# Fitting a minibinder to an EthD domain-containing protein

This site mixes greasy side chains, including a tryptophan in a loop, with acidic and basic groups. A binder has to cover the nonpolar surface without stranding charges away from water or a partner. The target is an EthD domain-containing protein from Cylindrobasidium torrendii FP15055 ss-10.

Target sequence: MVSGSSLDHGRSSTSPTTTTQQLDCYRIMRKYPLSHYPKMLSPGEAPDSINEGRGAMYSYGWIVPCDLLVRAMSPSYEIEDFVEITWKERYPKQHEKYLRKYEDIVAGSRIGPCVDSLDWNVVVVRIMTNRTDEAVRQVMEDKEYLQDIRKLFAGVETIEKDEPVWIRAGIRQIPQNHPLFVPDSASE

Starting binder, 66 residues: SELEKLIKELKELFKKGAPTKEIFKVLEKILKEVGKERFIDVFKKNQPETIRDSIIVHKFIIQNVQ

Computed backbone of the complex, before any changes:
Amino acid sequence: MVSGSSLDHGRSSTSPTTTTQQLDCYRIMRKYPLSHYPKMLSPGEAPDSINEGRGAMYSYGWIVPCDLLVRAMSPSYEIEDFVEITWKERYPKQHEKYLRKYEDIVAGSRIGPCVDSLDWNVVVVRIMTNRTDEAVRQVMEDKEYLQDIRKLFAGVETIEKDEPVWIRAGIRQIPQNHPLFVPDSASE
Amino acid sequence: SELEKLIKELKELFKKGAPTKEIFKVLEKILKEVGKERFIDVFKKNQPETIRDSIIVHKFIIQNVQ
Repeated sequence: MVSGSSLDHGRSSTSPTTTTQQLDCYRIMRKYPLSHYPKMLSPGEAPDSINEGRGAMYSYGWIVPCDLLVRAMSPSYEIEDFVEITWKERYPKQHEKYLRKYEDIVAGSRIGPCVDSLDWNVVVVRIMTNRTDEAVRQVMEDKEYLQDIRKLFAGVETIEKDEPVWIRAGIRQIPQNHPLFVPDSASE
Repeated sequence: SELEKLIKELKELFKKGAPTKEIFKVLEKILKEVGKERFIDVFKKNQPETIRDSIIVHKFIIQNVQ
């Protein structure tokens, strides 16, 4: 389905019951087509949760240039190890602290910093997803969690200075309203 | 071409998760082949596929190209 990126590529309709039921479930789960949801929200704005608000999936965090990560973290960590190893493997006591704090509201969701590819020059550093209303509310109120994440990424200016924002999952281009956006003709 | 051969070798090293030291040796050969001014352009057309590979290339650029 072209109008929604989650429905692109079309579906075979050889089994009307199966195809119809899958499409109906998809429509009921998310309130609007994916194109309705901004690729990035303004600081302080919160998305509808996936579960209660039937929203699109978002990551709370930052869009970070890869060279900024390398410059900032190379003296302190092996970059390959940090990027490839999850928070729980490197900082298990900090991870356990926040897993305990968030256990009831994220219910098996991953908690902690993860690095997702956007393209080869930028990544998304995410610290929470919008699975539940409680997760959205708690992560936006939790000053200590944010400060501990900023310490984990000490030297990464974007993470130290900018407020995290909600970034739509699965995007492959920097959002147009992000300071790092470069129009296609200018990138040539 | 020599560049195409080096890029293919680089991709094989990335796939097997080779140590950064081995990857840097191939990146040094690519740098000699195309020069500092064109090095980054090689990766615009041959983008690393993983975060790990992207970070290794950026580490090399900061240390040897900039």

Every structure and outcome here is a model's prediction, untested by experiment. Each design changes the reference, meaning the best binder so far, and replaces it only by ranking better.

## Helix 4 and the binder's tail

Problem: What do I55L in helix 4 and Q66E in the tail do to the starting binder?

Solution: The design ranks better and becomes the reference. Ile55 touches the target's Ile79, whereas Leu55 also reaches Cys66, Leu69, Val70 and Phe82. The binder's Glu66 turns a hydrogen bond to target Arg71 into a salt bridge, despite the like charge of nearby Asp67. Either change could explain the gain.

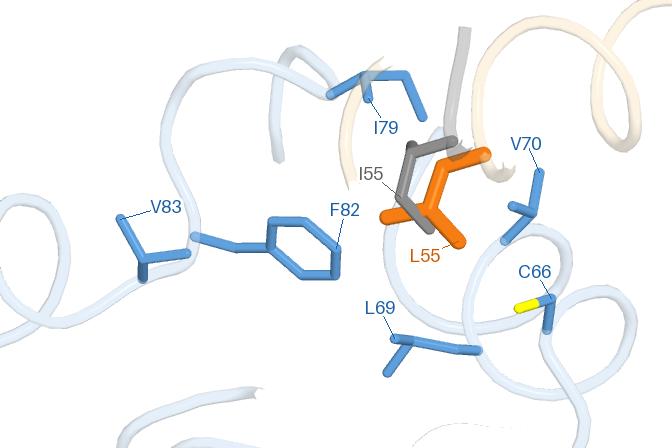
I55L by Cys66, Leu69, Val70, Ile79 and Phe82, with the old side chain gray, the new one orange and target residues blue. Each close-up shows one of several predicted models, with close polar atoms joined by dashes; the text follows the consensus of the predictions, so the two can differ.

Problem: How do T20N, S54I, H58V and E66W fare together?

Solution: Predicted binding is greatly reduced, and the model cannot place the binder reliably. In the reference, His58 hydrogen-bonds to the target's Trp120 backbone and Asn121. Valine's side chain cannot do this, and Trp66 lacks the charge to pair with target Arg71.

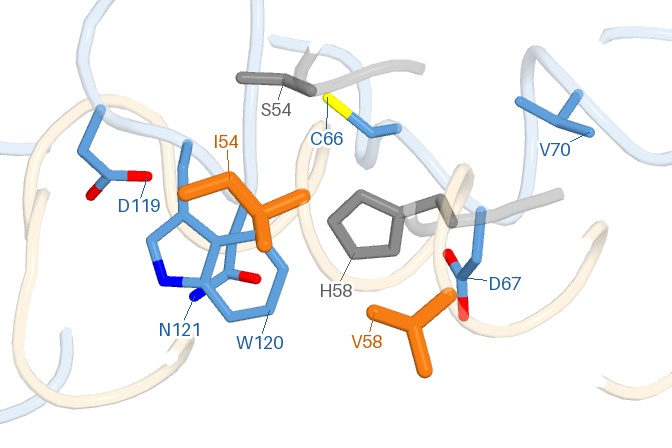
H58V and S54I, overlaid on the reference pose, near target Cys66, Trp120 and Asn121.

Problem: What follows from I51R, S54E, I61A and I62V, all in helix 4?

Solution: This design ranks far worse, with no dependable pose. Ile51 normally lies against the target's strands at Val115 to Ser117 and Val123, and Ser54 against its Trp120. Long, charged replacements may be hard to accommodate there.

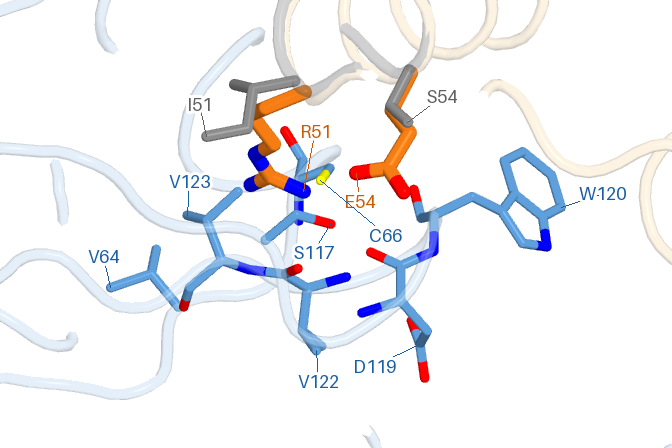
I51R and S54E, overlaid on the reference pose, near target Ser117, Trp120 and Val123.

## The rim of the interface

Problem: What is the effect of I40L in helix 3, P48A in the following loop, and E66L?

Solution: The result is a large predicted loss. The binder's positions 40 and 48 both let go of target Trp120, and Leu66 only grazes Arg71. The unchanged His58 also loses its bond to target Asn121, so the disturbance spreads beyond the changed residues.

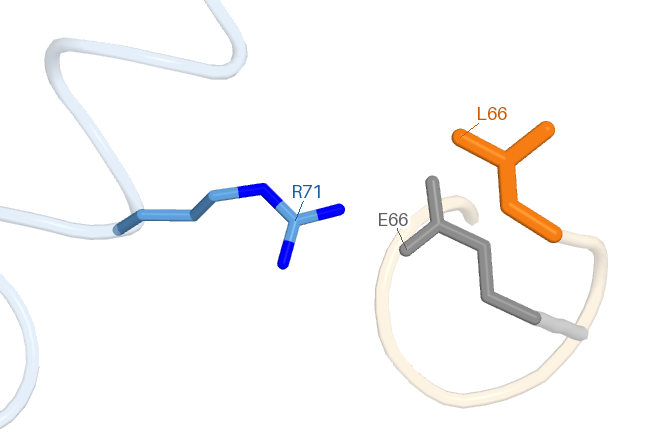
E66L beside target Arg71.

Problem: How does the binder respond to Q47D, P48H, K59D and I61V?

Solution: It is much less likely to bind, by the model, and its placement is uncertain. Lys59 in the reference lies along the target's Val70 and Ile79 and hydrogen-bonds to Ser74. Aspartate is shorter and oppositely charged, though the loop changes beside target Trp120 may matter as much.

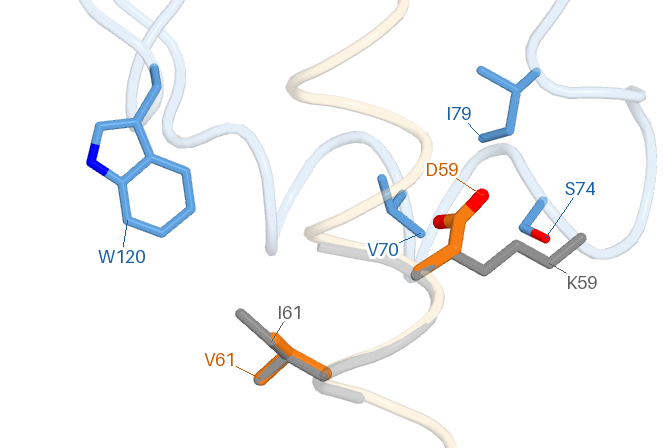
K59D and I61V, overlaid on the reference pose, near target Val70, Ser74, Ile79 and Trp120.

Problem: What about F43K, I51V and I56V?

Solution: They rank far worse, yielding no trustworthy pose. Lysine replaces a ring that rests on target Trp120, while the valines shorten side chains facing the target's strands and Ile79. Lost nonpolar contact is a possible cause.

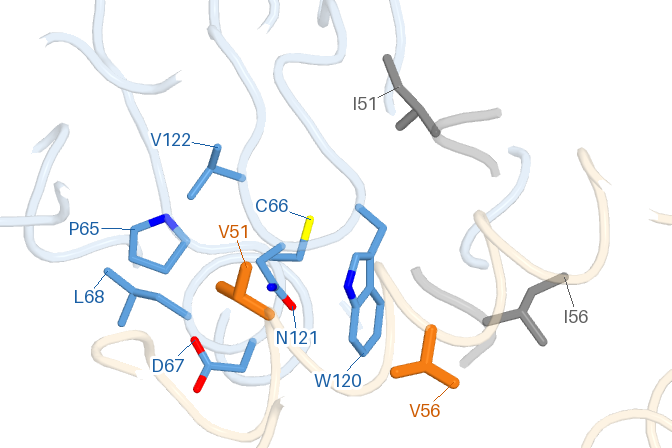
I51V and I56V, overlaid on the reference pose, with target Cys66, Trp120 and Asn121.

## Between the target's helices and its tryptophan

Problem: Where do I56M, V57I, H58Y and I62D leave the design?

Solution: It is predicted to bind far worse. Tyr58 touches more of the target than histidine does, yet forms neither hydrogen bond. Asp62 gives up isoleucine's close fit against target Asp67, Val70 and Arg71. Wider contact at one position does not ensure a better interface.

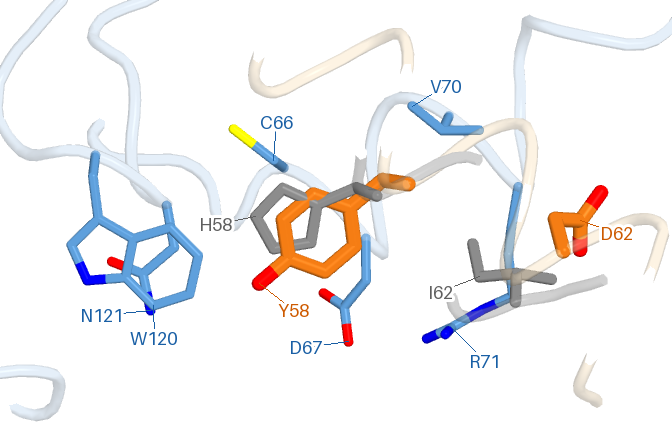
H58Y and I62D near target Asp67, Val70, Arg71, Trp120 and Asn121.

Problem: How do I51A, L55H, H58A and E66M compare with the reference?

Solution: They bring a large predicted loss, and no pose is convincing. Polar His55 replaces the leucine in the target's greasy patch, while the His58 hydrogen bonds and Glu66 salt bridge become impossible. No single change can be blamed.

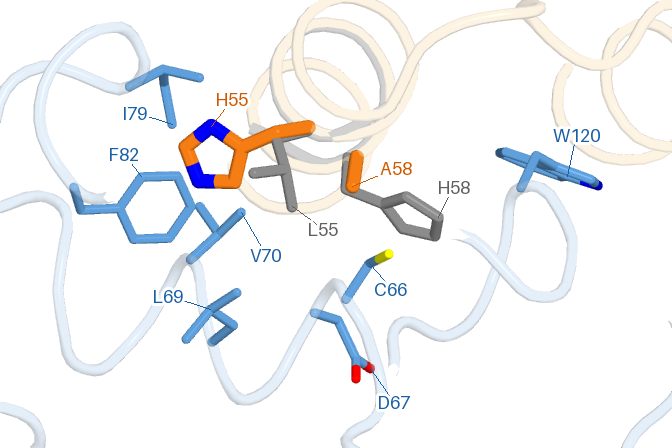
L55H and H58A, overlaid on the reference pose, near target Cys66, Leu69, Phe82 and Trp120.

Problem: What happens with F43M, L55F and E66S?

Solution: Predicted binding is sharply reduced. Phe55 stays in the nonpolar patch but trades the target's Phe82 for Val123. Met43 only skims target Trp120, Ser66 finds no lasting partner, and His58 loses its bond to Asn121. The larger ring may shift the binder's helix.

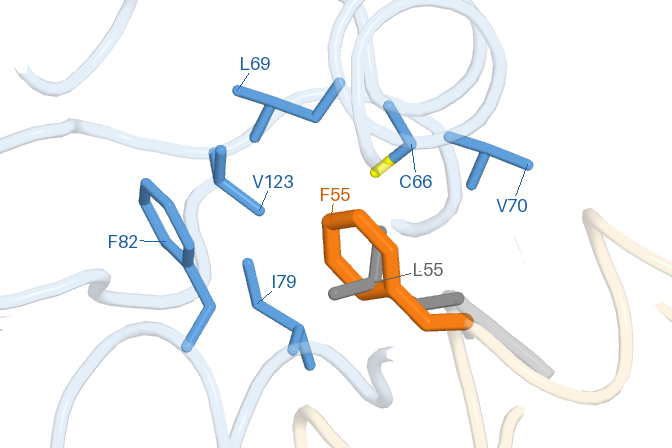
L55F among target Cys66, Leu69, Val70, Ile79, Phe82 and Val123.

Problem: How do I40L, Q47S, R52K and I61L perform?

Solution: The design ranks far worse. Lys52 still touches target Glu80 but lacks arginine's salt bridge, and Ser47 has little contact with Trp120. Both leucines roughly preserve the old contacts. Keeping a charge does not guarantee keeping its pairing.

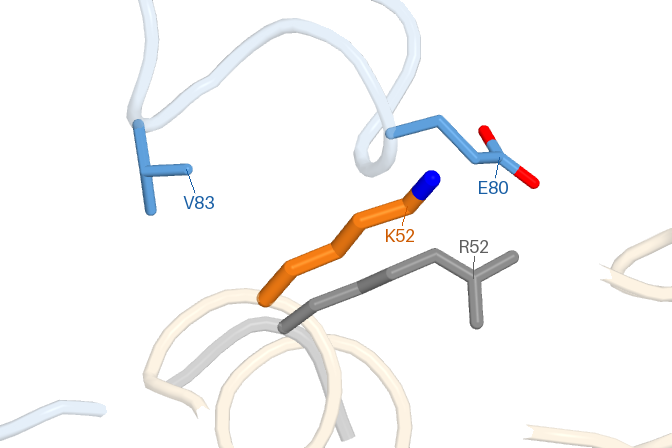
R52K beside target Glu80 and Val83.

Problem: What does pairing T20R in helix 2 with H58I do?

Solution: By the model, binding becomes far less likely. Where threonine only brushes target Glu80, Arg20 forms salt bridges with Glu78 and Glu80. Ile58, however, loses histidine's hydrogen bonds, and Leu55 leaves target Val70. The new charge pairs apparently cannot compensate.

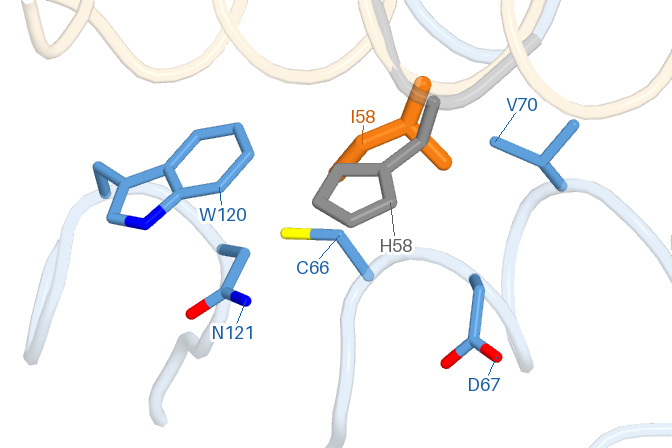
H58I near target Cys66, Asp67, Trp120 and Asn121.

Problem: And I51F with H58S?

Solution: This pair is predicted to bind much worse. Phe51 gains the target's Val83 but leaves Asp116 and Ser117. Ser58 touches only target Cys66; although polar, it is probably too short to reach histidine's partners.

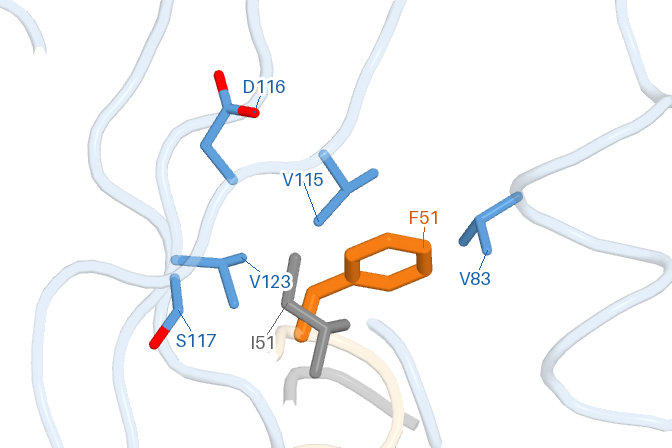
I51F among target Val83, Val115, Asp116, Ser117 and Val123.

Problem: What comes of S54D and E66R?

Solution: The predicted loss is large, and the binder has no reliable position. Asp54 would put a charge against target Trp120, and Arg66 would face the like-charged Arg71. Either could be costly.

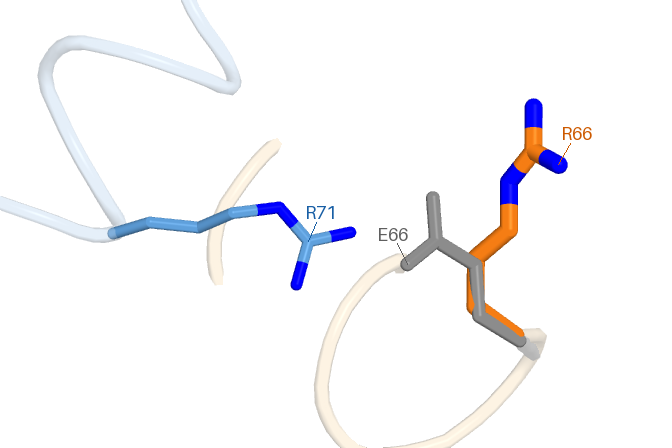
E66R, overlaid on the reference pose, beside target Arg71.

## Helix 3, the loop and the start of helix 4

Problem: How do F43I, K44D, Q47P and I51A fare?

Solution: Predicted binding is improved, and this becomes the reference. Asp44 hydrogen-bonds to target Trp120, which lysine only grazes. Ile43 and Pro47 keep contact with that tryptophan, and Val57 now joins them. Ala51 releases target Val123 but retains Val115 to Ser117. A snugger fit around the tryptophan may explain the gain. I51A also appears in an earlier losing design, so its company matters.

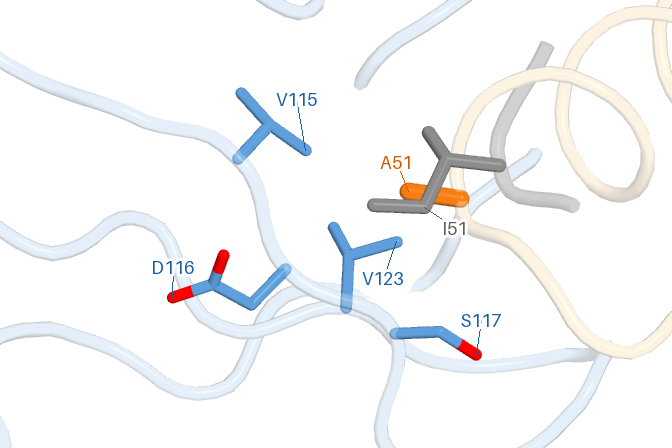
I51A beside target Val115, Asp116, Ser117 and Val123.

Problem: What do A51E and I62M do to this reference?

Solution: The design ranks far worse, without a credible pose. Glu51 would bring a negative charge close to target Asp116. Methionine may also fit the target's Val70 and Arg71 less well than isoleucine.

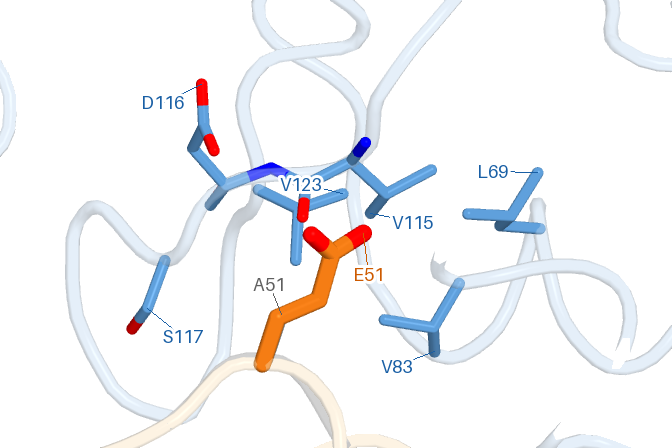
A51E, overlaid on the reference pose, near target Val115, Asp116 and Ser117.

Problem: How does A51T combine with S54Y?

Solution: Predicted binding falls steeply, and the pose is unresolved. Tyrosine may crowd target Trp120, consistent with every larger residue tried at binder position 54. Threonine's effect against the target's strands cannot be separated out.

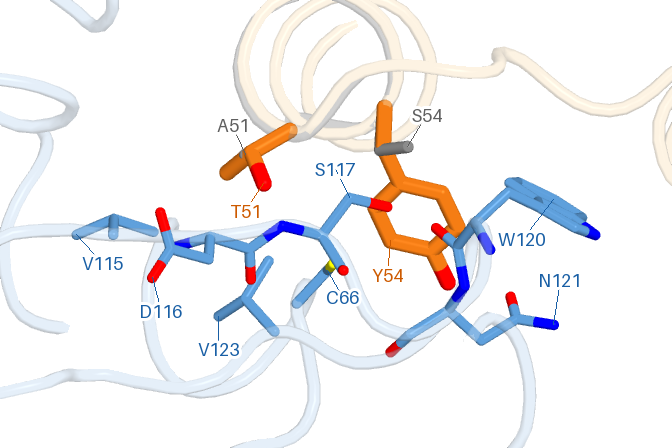
A51T and S54Y, overlaid on the reference pose, near target Val115, Ser117 and Trp120.

Problem: What is the outcome of R38N, I40V and E49K?

Solution: A predicted gain makes this the reference. Val40 rests on target Trp120, which Ile40 by now only brushes. Binder position 38 has no steady target contact before or after, and position 49 keeps only a glancing one with Ser117. These contacts explain little of the gain.

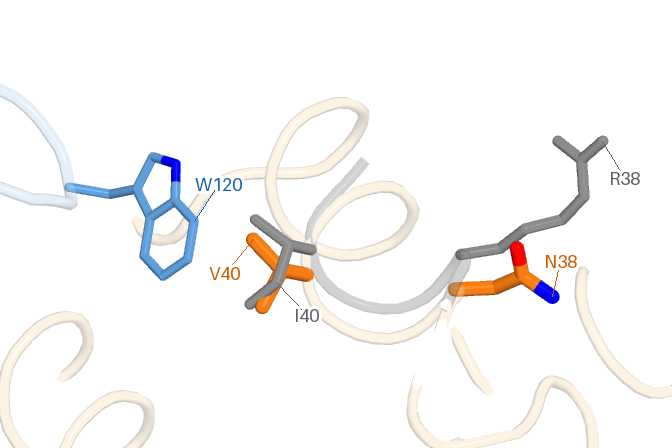
I40V and R38N, shown with target Trp120.

## The whole interface

This last design is the best overall, ranking far better than the start with a confidently modelled interface. It carries R38N, I40V, F43I, K44D, Q47P, E49K, I51A, I55L and Q66E.

Final binder: SELEKLIKELKELFKKGAPTKEIFKVLEKILKEVGKENFVDVIDKNPPKTARDSLIVHKFIIQNVE

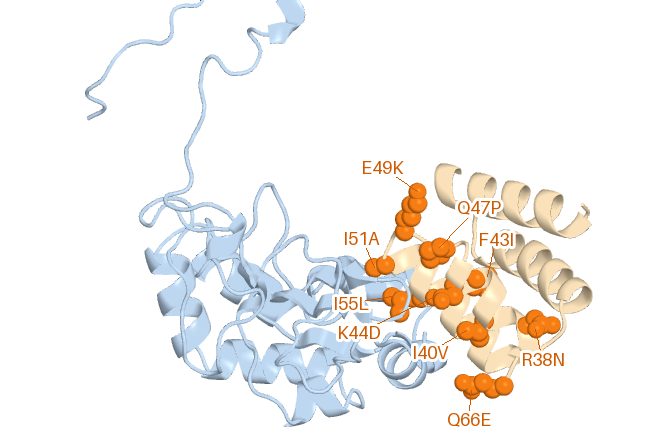
The final complex, with the target pale blue, the binder pale orange and side chains that differ from the start as orange spheres.

Because the changes come in groups, the preferences at single positions are inferences. The predictions favor enclosing the target's Trp120 with compact nonpolar residues such as Val40, Ile43, Pro47, Pro48, Val57 and Ile61, together with a small Ser54 and a hydrogen bond from Asp44. They favor His58 for bonding to the target's Trp120 backbone and Asn121, Leu55 in the patch around Leu69, Val70 and Ile79, and Ile62 against Val70. Alanine or isoleucine at binder position 51 can cover the target's strands.

Around the edge, they favor complementary charges: the binder's Arg52 with Glu80, Lys59 with Glu78, and Glu66 with Arg71. The changes to avoid, by the model, are replacing His58, enlarging Ser54, putting charged or aromatic residues at 51 or rings at 55, and giving up those salt bridges.